Mutational analysis of a minibinder against a ProQ/FinO domain-containing protein

The target is a ProQ/FinO domain-containing protein from an unclassified Cupriavidus.

Target sequence: MCALPLAAPPAKTRRAPPRPSARPAKPVEPVDPVLQAIVKLQKRFPQTFPKRPAPKVPLKIGIFKDLVQHAQELGLAEPVLRDAIRTWCRGTRYWTSLVEGAPRVDLAGQVTGHVAQADATRAQQLQAHRAARALSRPATEPQPN

Starting binder sequence: SEMSDEELEREIKRLIRKIRRAKRAGNKAVADQYLDLLEDALEENPNVPEEVRREAKRLFRRQ

The predicted pose of the binder on its target:
Amino acid sequence: MCALPLAAPPAKTRRAPPRPSARPAKPVEPVDPVLQAIVKLQKRFPQTFPKRPAPKVPLKIGIFKDLVQHAQELGLAEPVLRDAIRTWCRGTRYWTSLVEGAPRVDLAGQVTGHVAQADATRAQQLQAHRAARALSRPATEPQPN
Amino acid sequence: SEMSDEELEREIKRLIRKIRRAKRAGNKAVADQYLDLLEDALEENPNVPEEVRREAKRLFRRQ
Repeated sequence: MCALPLAAPPAKTRRAPPRPSARPAKPVEPVDPVLQAIVKLQKRFPQTFPKRPAPKVPLKIGIFKDLVQHAQELGLAEPVLRDAIRTWCRGTRYWTSLVEGAPRVDLAGQVTGHVAQADATRAQQLQAHRAARALSRPATEPQPN
Repeated sequence: SEMSDEELEREIKRLIRKIRRAKRAGNKAVADQYLDLLEDALEENPNVPEEVRREAKRLFRRQ
């Protein structure tokens, strides 16, 4: 056993209080578990989850089911994997990749389909809806009392 | 689910702190993931105070 483990003590201290009071005194672990999972996906499947500055690529429909087969290898719980994919697929970088006819990529980096027109239209609508919501919000004038 | 402007501003400030912390720790991969979230948050709240917006935008330039 290491004399000074930096991580939580080994299992021998199982009397630790319940985890829900998660109020660590020190945030030496500034990494959101979901984002750390995305980093693991990028390392394991670099053609599927490219790093900046490379653009994102459209993913195979149903790729989450394929990822679950790797959950044990990655040391990731299925809910964390689901949130990682949800997070990866949300937002401008991913929506911009959803151009009609663009290749969809599987975990081996191989083309397994193409973006349908309906999906490309949906991605454009999501971007437009975000922009419209931002413009229709009240100004950030102080909340008058 | 939708966030209010106040919640979005708080989230933007949180993301700025997370990016700085990740960069200081040499964790570029994690910093890049927070940058994705920050870009989206800035697009969703165009009314964030200008000083906060400027601070956030600097993080994209310092690759």

All structures and binding effects described here are computed predictions, and none has been measured.

Mutant 1. The mutation is E to D at position 44, in the binder's second helix, where the glutamate forms a salt bridge with target R133. The mutant ranks far lower than the starting design, which remains the incumbent. The pose shifts: D44 meets target G91, T92 and R130, while binder D36 loses its salt bridge to target K56. The cost probably reflects this rearrangement more than aspartate itself.

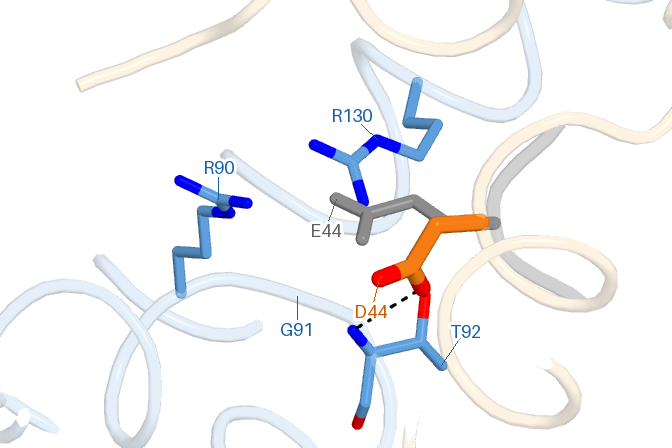
E to D at position 44 near target R90, G91, T92 and R130, with the old binder laid onto the new pose (old side chain gray, new one orange, target residues blue). Dashes in these pictures mark polar contacts in a single prediction; some don't hold up in repeat predictions, and the text doesn't count them.

Mutant 2. A to M at position 22 replaces a first-helix alanine that has no lasting contact with the target. The mutation is predicted to improve binding, and this mutant becomes the incumbent. M22 rests against E29 and V31 in a target loop, so its longer nonpolar side chain likely buries surface that alanine cannot reach.

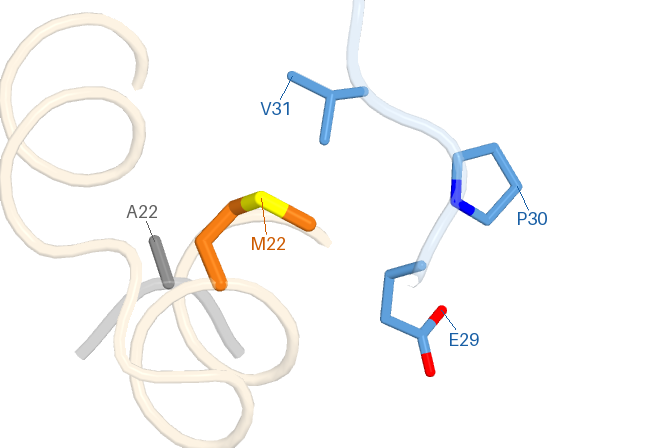
A to M at position 22, with target E29, P30 and V31.

Mutant 3. Four second-helix mutations come together: A to I at position 29, D to P at 36, E to P at 39 and D to N at 40. The alanine touches target V39, and the acidic residues pair with target R52, R93 and R130. The mutant ranks far lower than the incumbent. No reliable binding mode emerges. Lost charges and helix-breaking prolines are both plausible causes, but their effects cannot be separated.

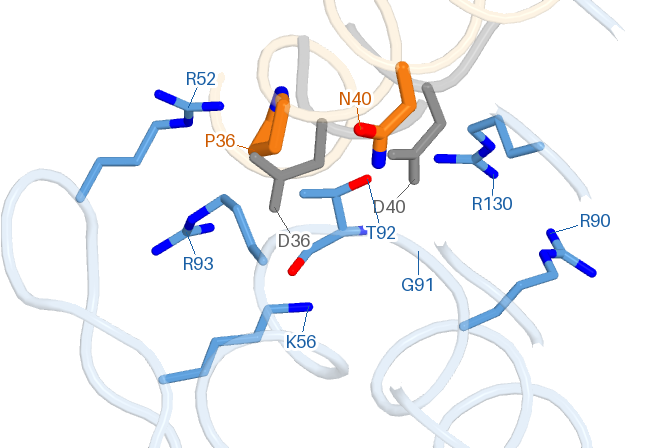
D to N at position 40 and D to P at 36, laid onto the earlier pose, with target R52, K56, T92, R93 and R130.

Mutant 4. E to K at position 39 reverses the charge of a second-helix residue that forms a salt bridge with target R52. This is predicted to impair binding severely. The binder finds no dependable placement, probably because lysine turns an attraction into a repulsion beside target R52 and R93.

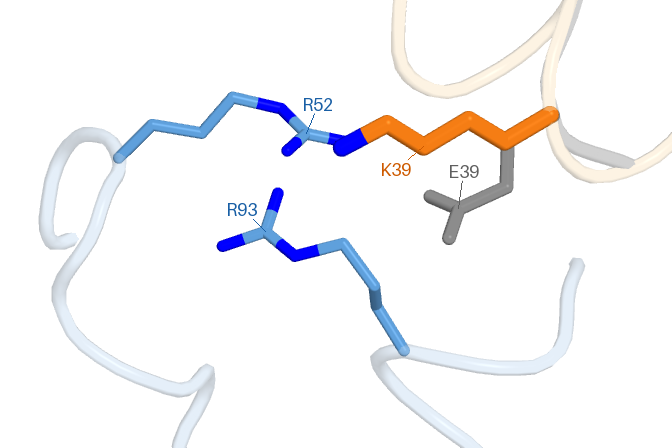
E to K at position 39, laid onto the earlier pose, with target R52 and R93.

Mutant 5. D to W at position 36 alters a second-helix residue that pairs with target R52 and R93. The mutant ranks lower. W36 lies against target K51, R52, K56, W88 and R93, while binder D40 trades its salt bridge with target R130 for one with R93. Broad aromatic contact appears to be a poor substitute for negative charge in this basic patch.

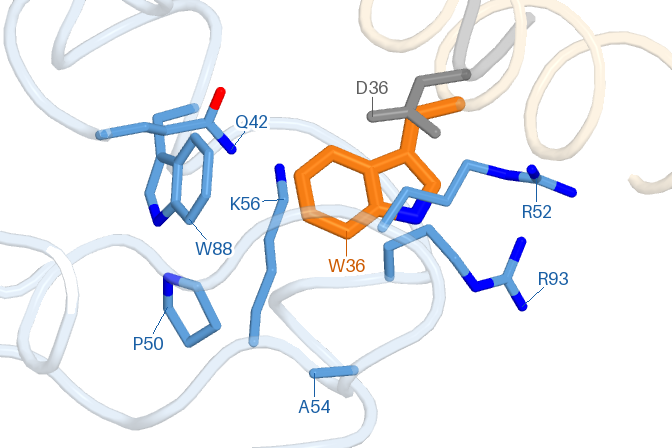
D to W at position 36, with target R52, K56, W88 and R93.

Mutant 6. The mutation is E to I at position 44, where the incumbent's glutamate lies against target R130 and forms a salt bridge with it. Predicted binding is essentially unchanged, and the incumbent stays. I44 still touches R130. The lost ion pair seems dispensable, perhaps because binder D40 also pairs with that arginine.

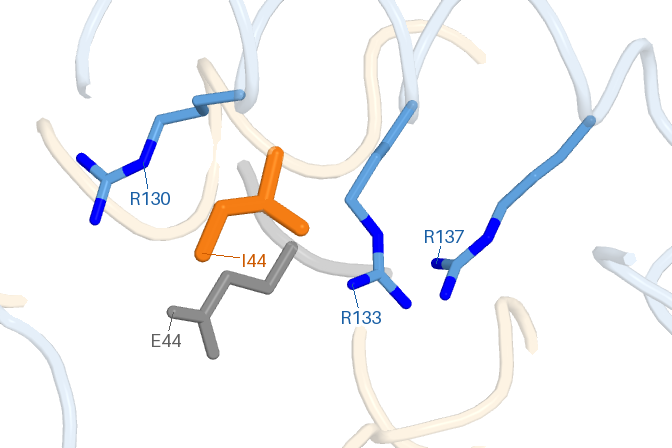
E to I at position 44, with target R130, R133 and R137.

Mutant 7. P to S at position 46 changes a residue in the loop after the binder's second helix, where proline touches target A134. The mutant ranks level with the incumbent and is not kept. S46 hydrogen-bonds to the backbone of A134, apparently an even exchange for the nonpolar contact.

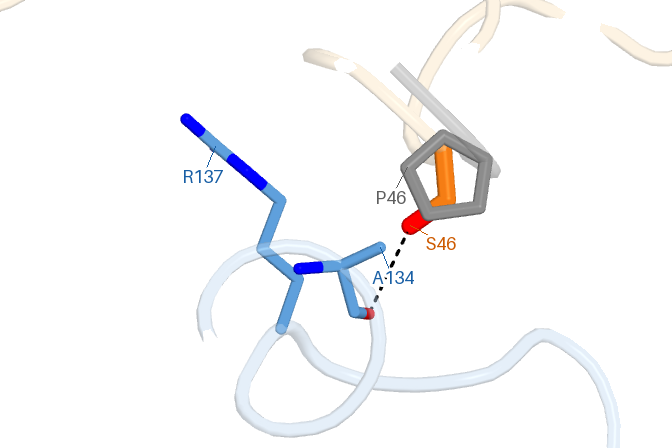
P to S at position 46, with target A134 and R137.

Mutant 8. E to Q at position 44 substitutes an amide for the carboxylate that pairs with target R130. The ranking hardly moves, and the incumbent stands. Q44 leans on R130 and makes a backbone hydrogen bond to target R133. The pose shifts, and binder D40 loses contacts with target G91, T92 and R130 at no evident cost. Charge at position 44 again looks optional.

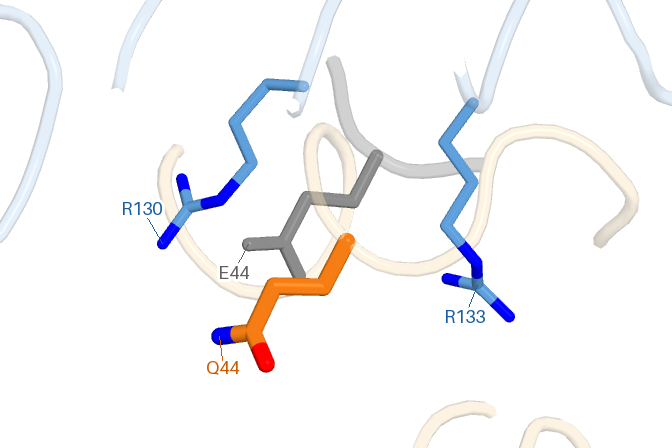
E to Q at position 44, with target R130 and R133.

Mutant 9. V to H at position 30 replaces a valine, early in the second helix, that touches target V31. The mutant ranks far lower. H30 sits against target L35, Q36 and V39, while binder M22 loses contact with target V31 and binder D36 no longer lies against target R93. A rigid, polar ring may suit this largely nonpolar surface poorly.

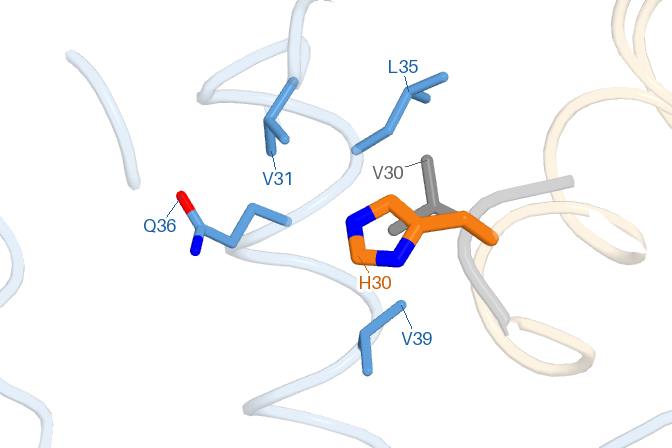
V to H at position 30, with target V31, L35, Q36 and V39.

Mutant 10. D to E at position 40 lengthens a second-helix side chain that touches target G91, hydrogen-bonds to the T92 backbone and pairs with R130. The mutation is predicted to impair binding. E40 retains these interactions but no longer lies closely against R130. Since the charge is the same, the site probably favors the shorter reach of aspartate.

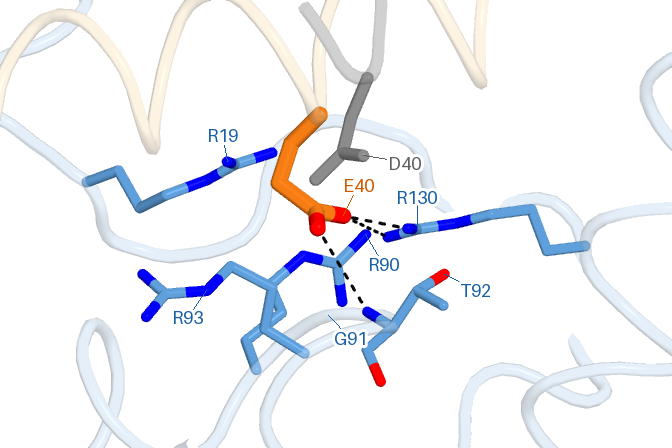
D to E at position 40, with target G91, T92, R93 and R130.

Mutant 11. The mutation is L to E at position 35, a second-helix leucine that only grazes target R52. It ranks far below the incumbent. E35 is just as marginal to the interface, so target contacts do not explain the drop. The leucine may instead support the binder's own fold.

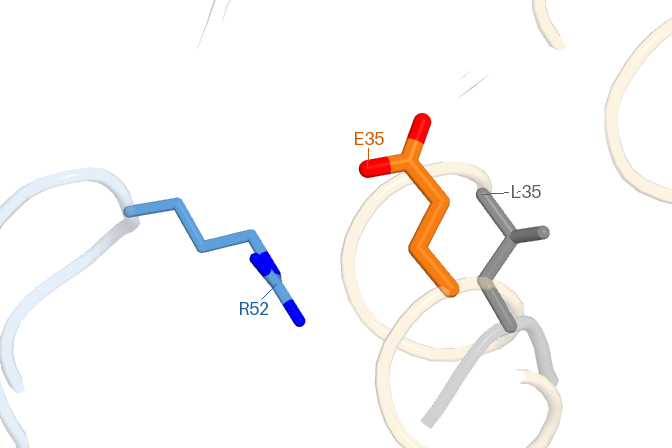
L to E at position 35, with target R52.

Mutant 12. Q to N at position 33 shortens a second-helix side chain that touches target L35 and I38 and hydrogen-bonds to Q42. The mutant ranks higher and becomes the incumbent. N33 keeps the contacts with I38 and Q42 and adds none, leaving the gain without a clear explanation. A shorter amide may give up less flexibility in making the same hydrogen bond.

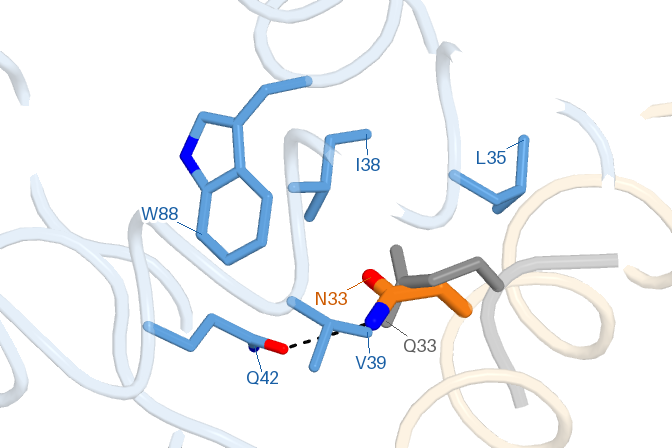
Q to N at position 33, with target L35, I38, V39, Q42 and W88.

Mutant 13. This mutant combines E to N at position 2, K to M at 18, E to L at 43 and E to D at 44. In the incumbent, N-terminal E2 touches target R133, first-helix K18 pairs with target E29, and second-helix E43 and E44 pair with target R130, with E43 also hydrogen-bonding to T92. The combination is predicted to improve binding, and all four mutations are carried forward. N2 leaves the interface, M18 rests on target E29 and V31, L43 covers T92 and R130, and D44 pairs with R130 and R133. Binder R14 and R17 gain salt bridges to target D32 and E29, respectively. Added nonpolar contact and new ion pairs may both help, but no single mutation can be credited. D44 ranks far lower in mutant 1, so its effect seems to depend on its surroundings.

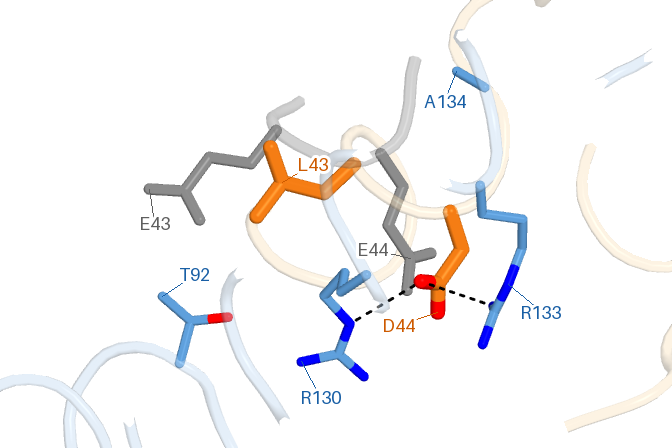
E to D at position 44 and E to L at 43, with target T92, R130, R133 and A134.

Mutant 14. D to G at position 5 removes a side chain at the start of the first helix that pairs with target R137. Predicted binding stays about the same, and the incumbent is retained. G5 makes no lasting target contact, suggesting that this peripheral salt bridge contributes little.

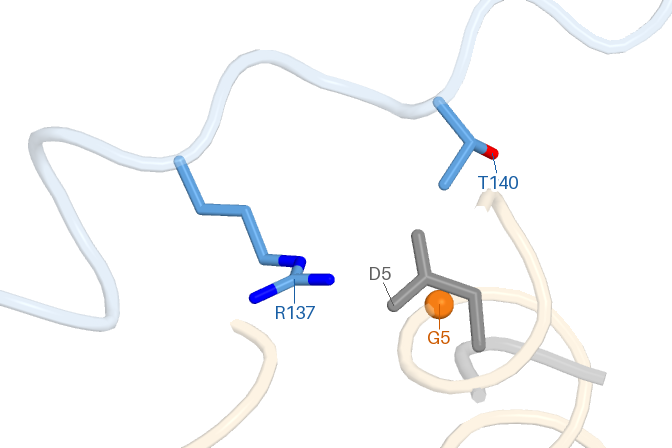
D to G at position 5, with target R137 and T140.

Mutant 15. R to E at position 58 reverses a charge in the third helix, where the arginine has no persistent target contact. The mutant ranks alongside the incumbent and is not adopted. E58 also stays clear of the target, which probably explains the indifference.

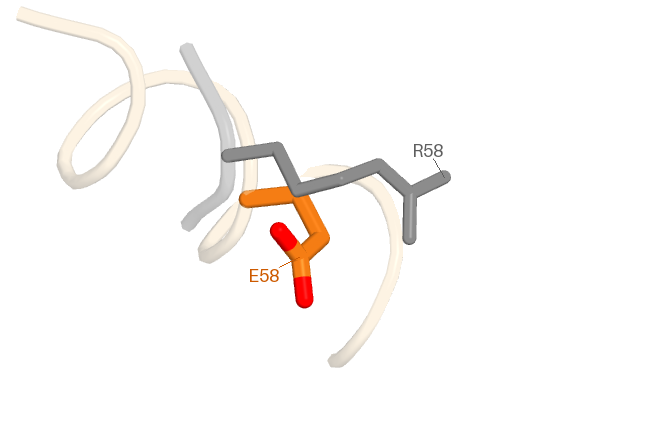
R to E at position 58, with no target residue close enough to be drawn.

Mutant 16. The mutation is V to M at position 30, where the valine now only brushes target V31 and V39. No appreciable change in binding is predicted, and the incumbent holds. M30 reaches target L35, Q36 and V39, while binder M22 loses target V31. Histidine meets the same residues in mutant 9, on an earlier background, so a flexible nonpolar chain seems easier to accommodate here than a polar ring.

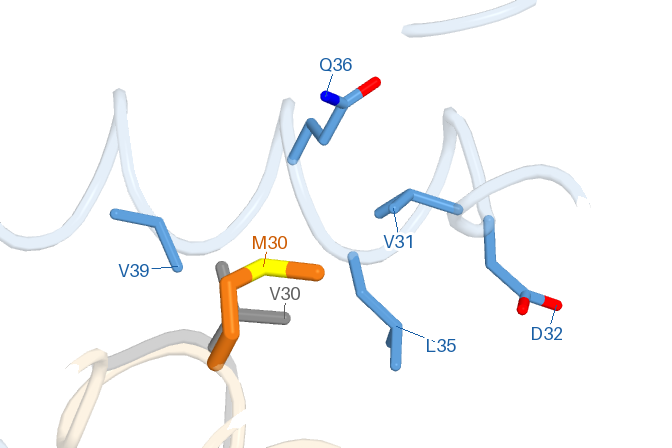
V to M at position 30, with target V31, L35, Q36 and V39.

Mutant 17. The mutations are L to N at position 35, D to S at 36 and D to Y at 40 in the second helix, and F to L at 60 in the third. Binder L35 and F60 graze target R52, D36 pairs with target R52, K56 and R93, and D40 engages G91, T92 and R130. The mutant ranks far lower. No credible arrangement of the complex is found. Losing both aspartates is a likely cause, although the other mutations may also disturb the fold.

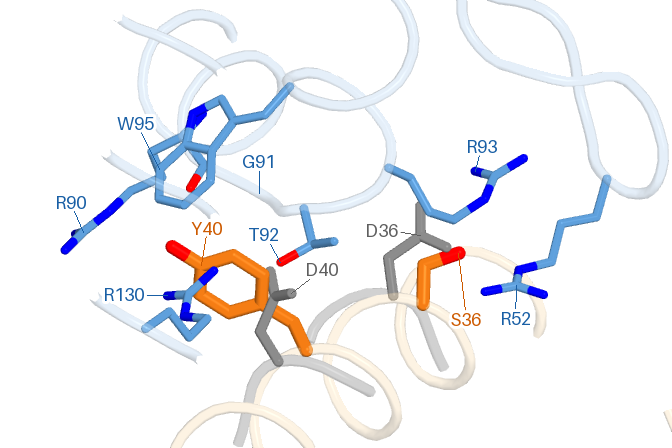
D to Y at position 40 and D to S at 36, laid onto the earlier pose, with target R52, G91, T92, R93 and R130.

Mutant 18. N to Y at position 47 enlarges a residue in the loop after the second helix that makes only glancing contact with target R137. The ranking is about the same, so asparagine stays. Y47 reaches target P138, and binder D5 and D44 gain interactions with target R133. These additions at the rim apparently count for little.

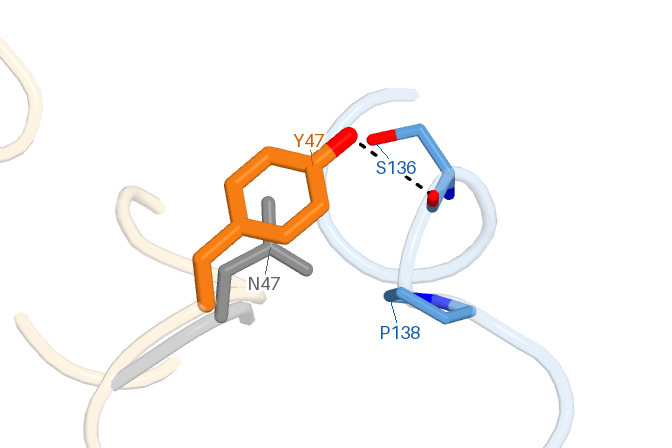
N to Y at position 47, with the old binder laid onto the new pose, beside target S136 and P138.

Mutant 19. R to Y at position 14 replaces a first-helix arginine that touches target E29 and pairs with target D32. The predicted effect on binding is negligible, and the mutation is not kept. Y14 still lies on E29, while the salt bridge and a hydrogen bond from binder Y34 to target D32 disappear. A new contact between binder L8 and target R137 may partly compensate.

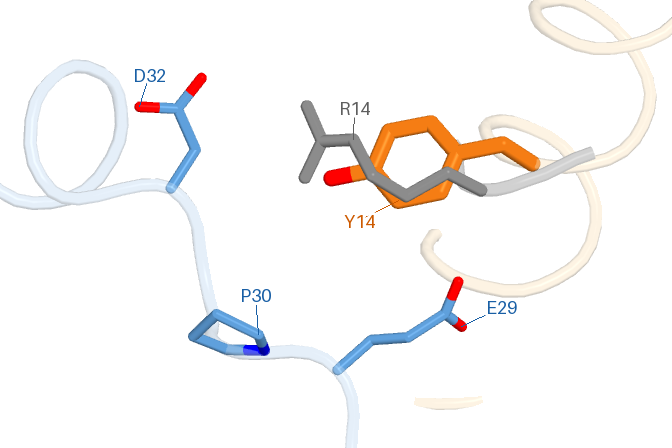
R to Y at position 14, with target E29, P30 and D32.

The best design overall is mutant 13, which ranks far higher than the starting design and has a confidently predicted interface. It carries N2, M18, M22, N33, L43 and D44.

Final binder sequence: SNMSDEELEREIKRLIRMIRRMKRAGNKAVADNYLDLLEDALLDNPNVPEEVRREAKRLFRRQ

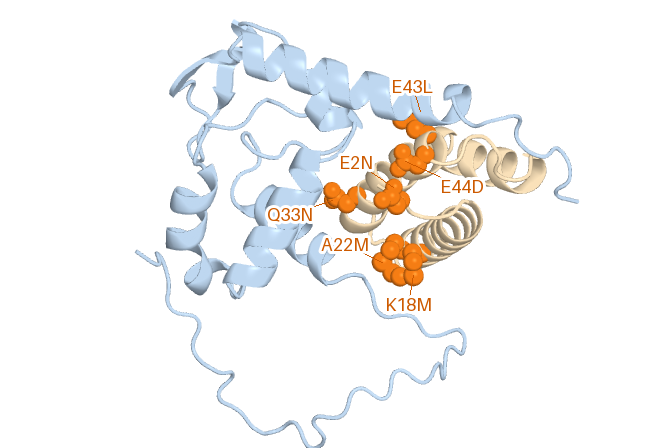
The whole final complex, with the target in pale blue, the binder in pale orange and the side chains that differ from the start as orange spheres.

The predictions favor a binder whose second helix presents acidic side chains to the target's basic surface. Binder D36 faces target R52, K56 and R93, E39 faces R52, and D40 fits against G91, T92 and R130, where aspartate is preferred to glutamate. Further along, L43 and D44 meet target R130, but they are supported only as part of a combination, and position 44 also tolerates uncharged residues.

At the other end of the interface, the predictions favor nonpolar contact with the target loop around E29 and V31, supplied by binder M22 and, with less direct evidence, M18. Binder position 33 does best with a short amide directed at target Q42, and position 30 accepts valine or methionine. Binder Y34 and L37 cover target L35 but are untested, while the mutations at binder positions 5, 14, 46, 47 and 58 make little difference.

The predictions argue against a positive charge at binder position 39, tryptophan in place of D36, histidine at 30 and glutamate in place of L35. They also disfavor combinations that strip several acidic residues from the second helix, with or without added prolines.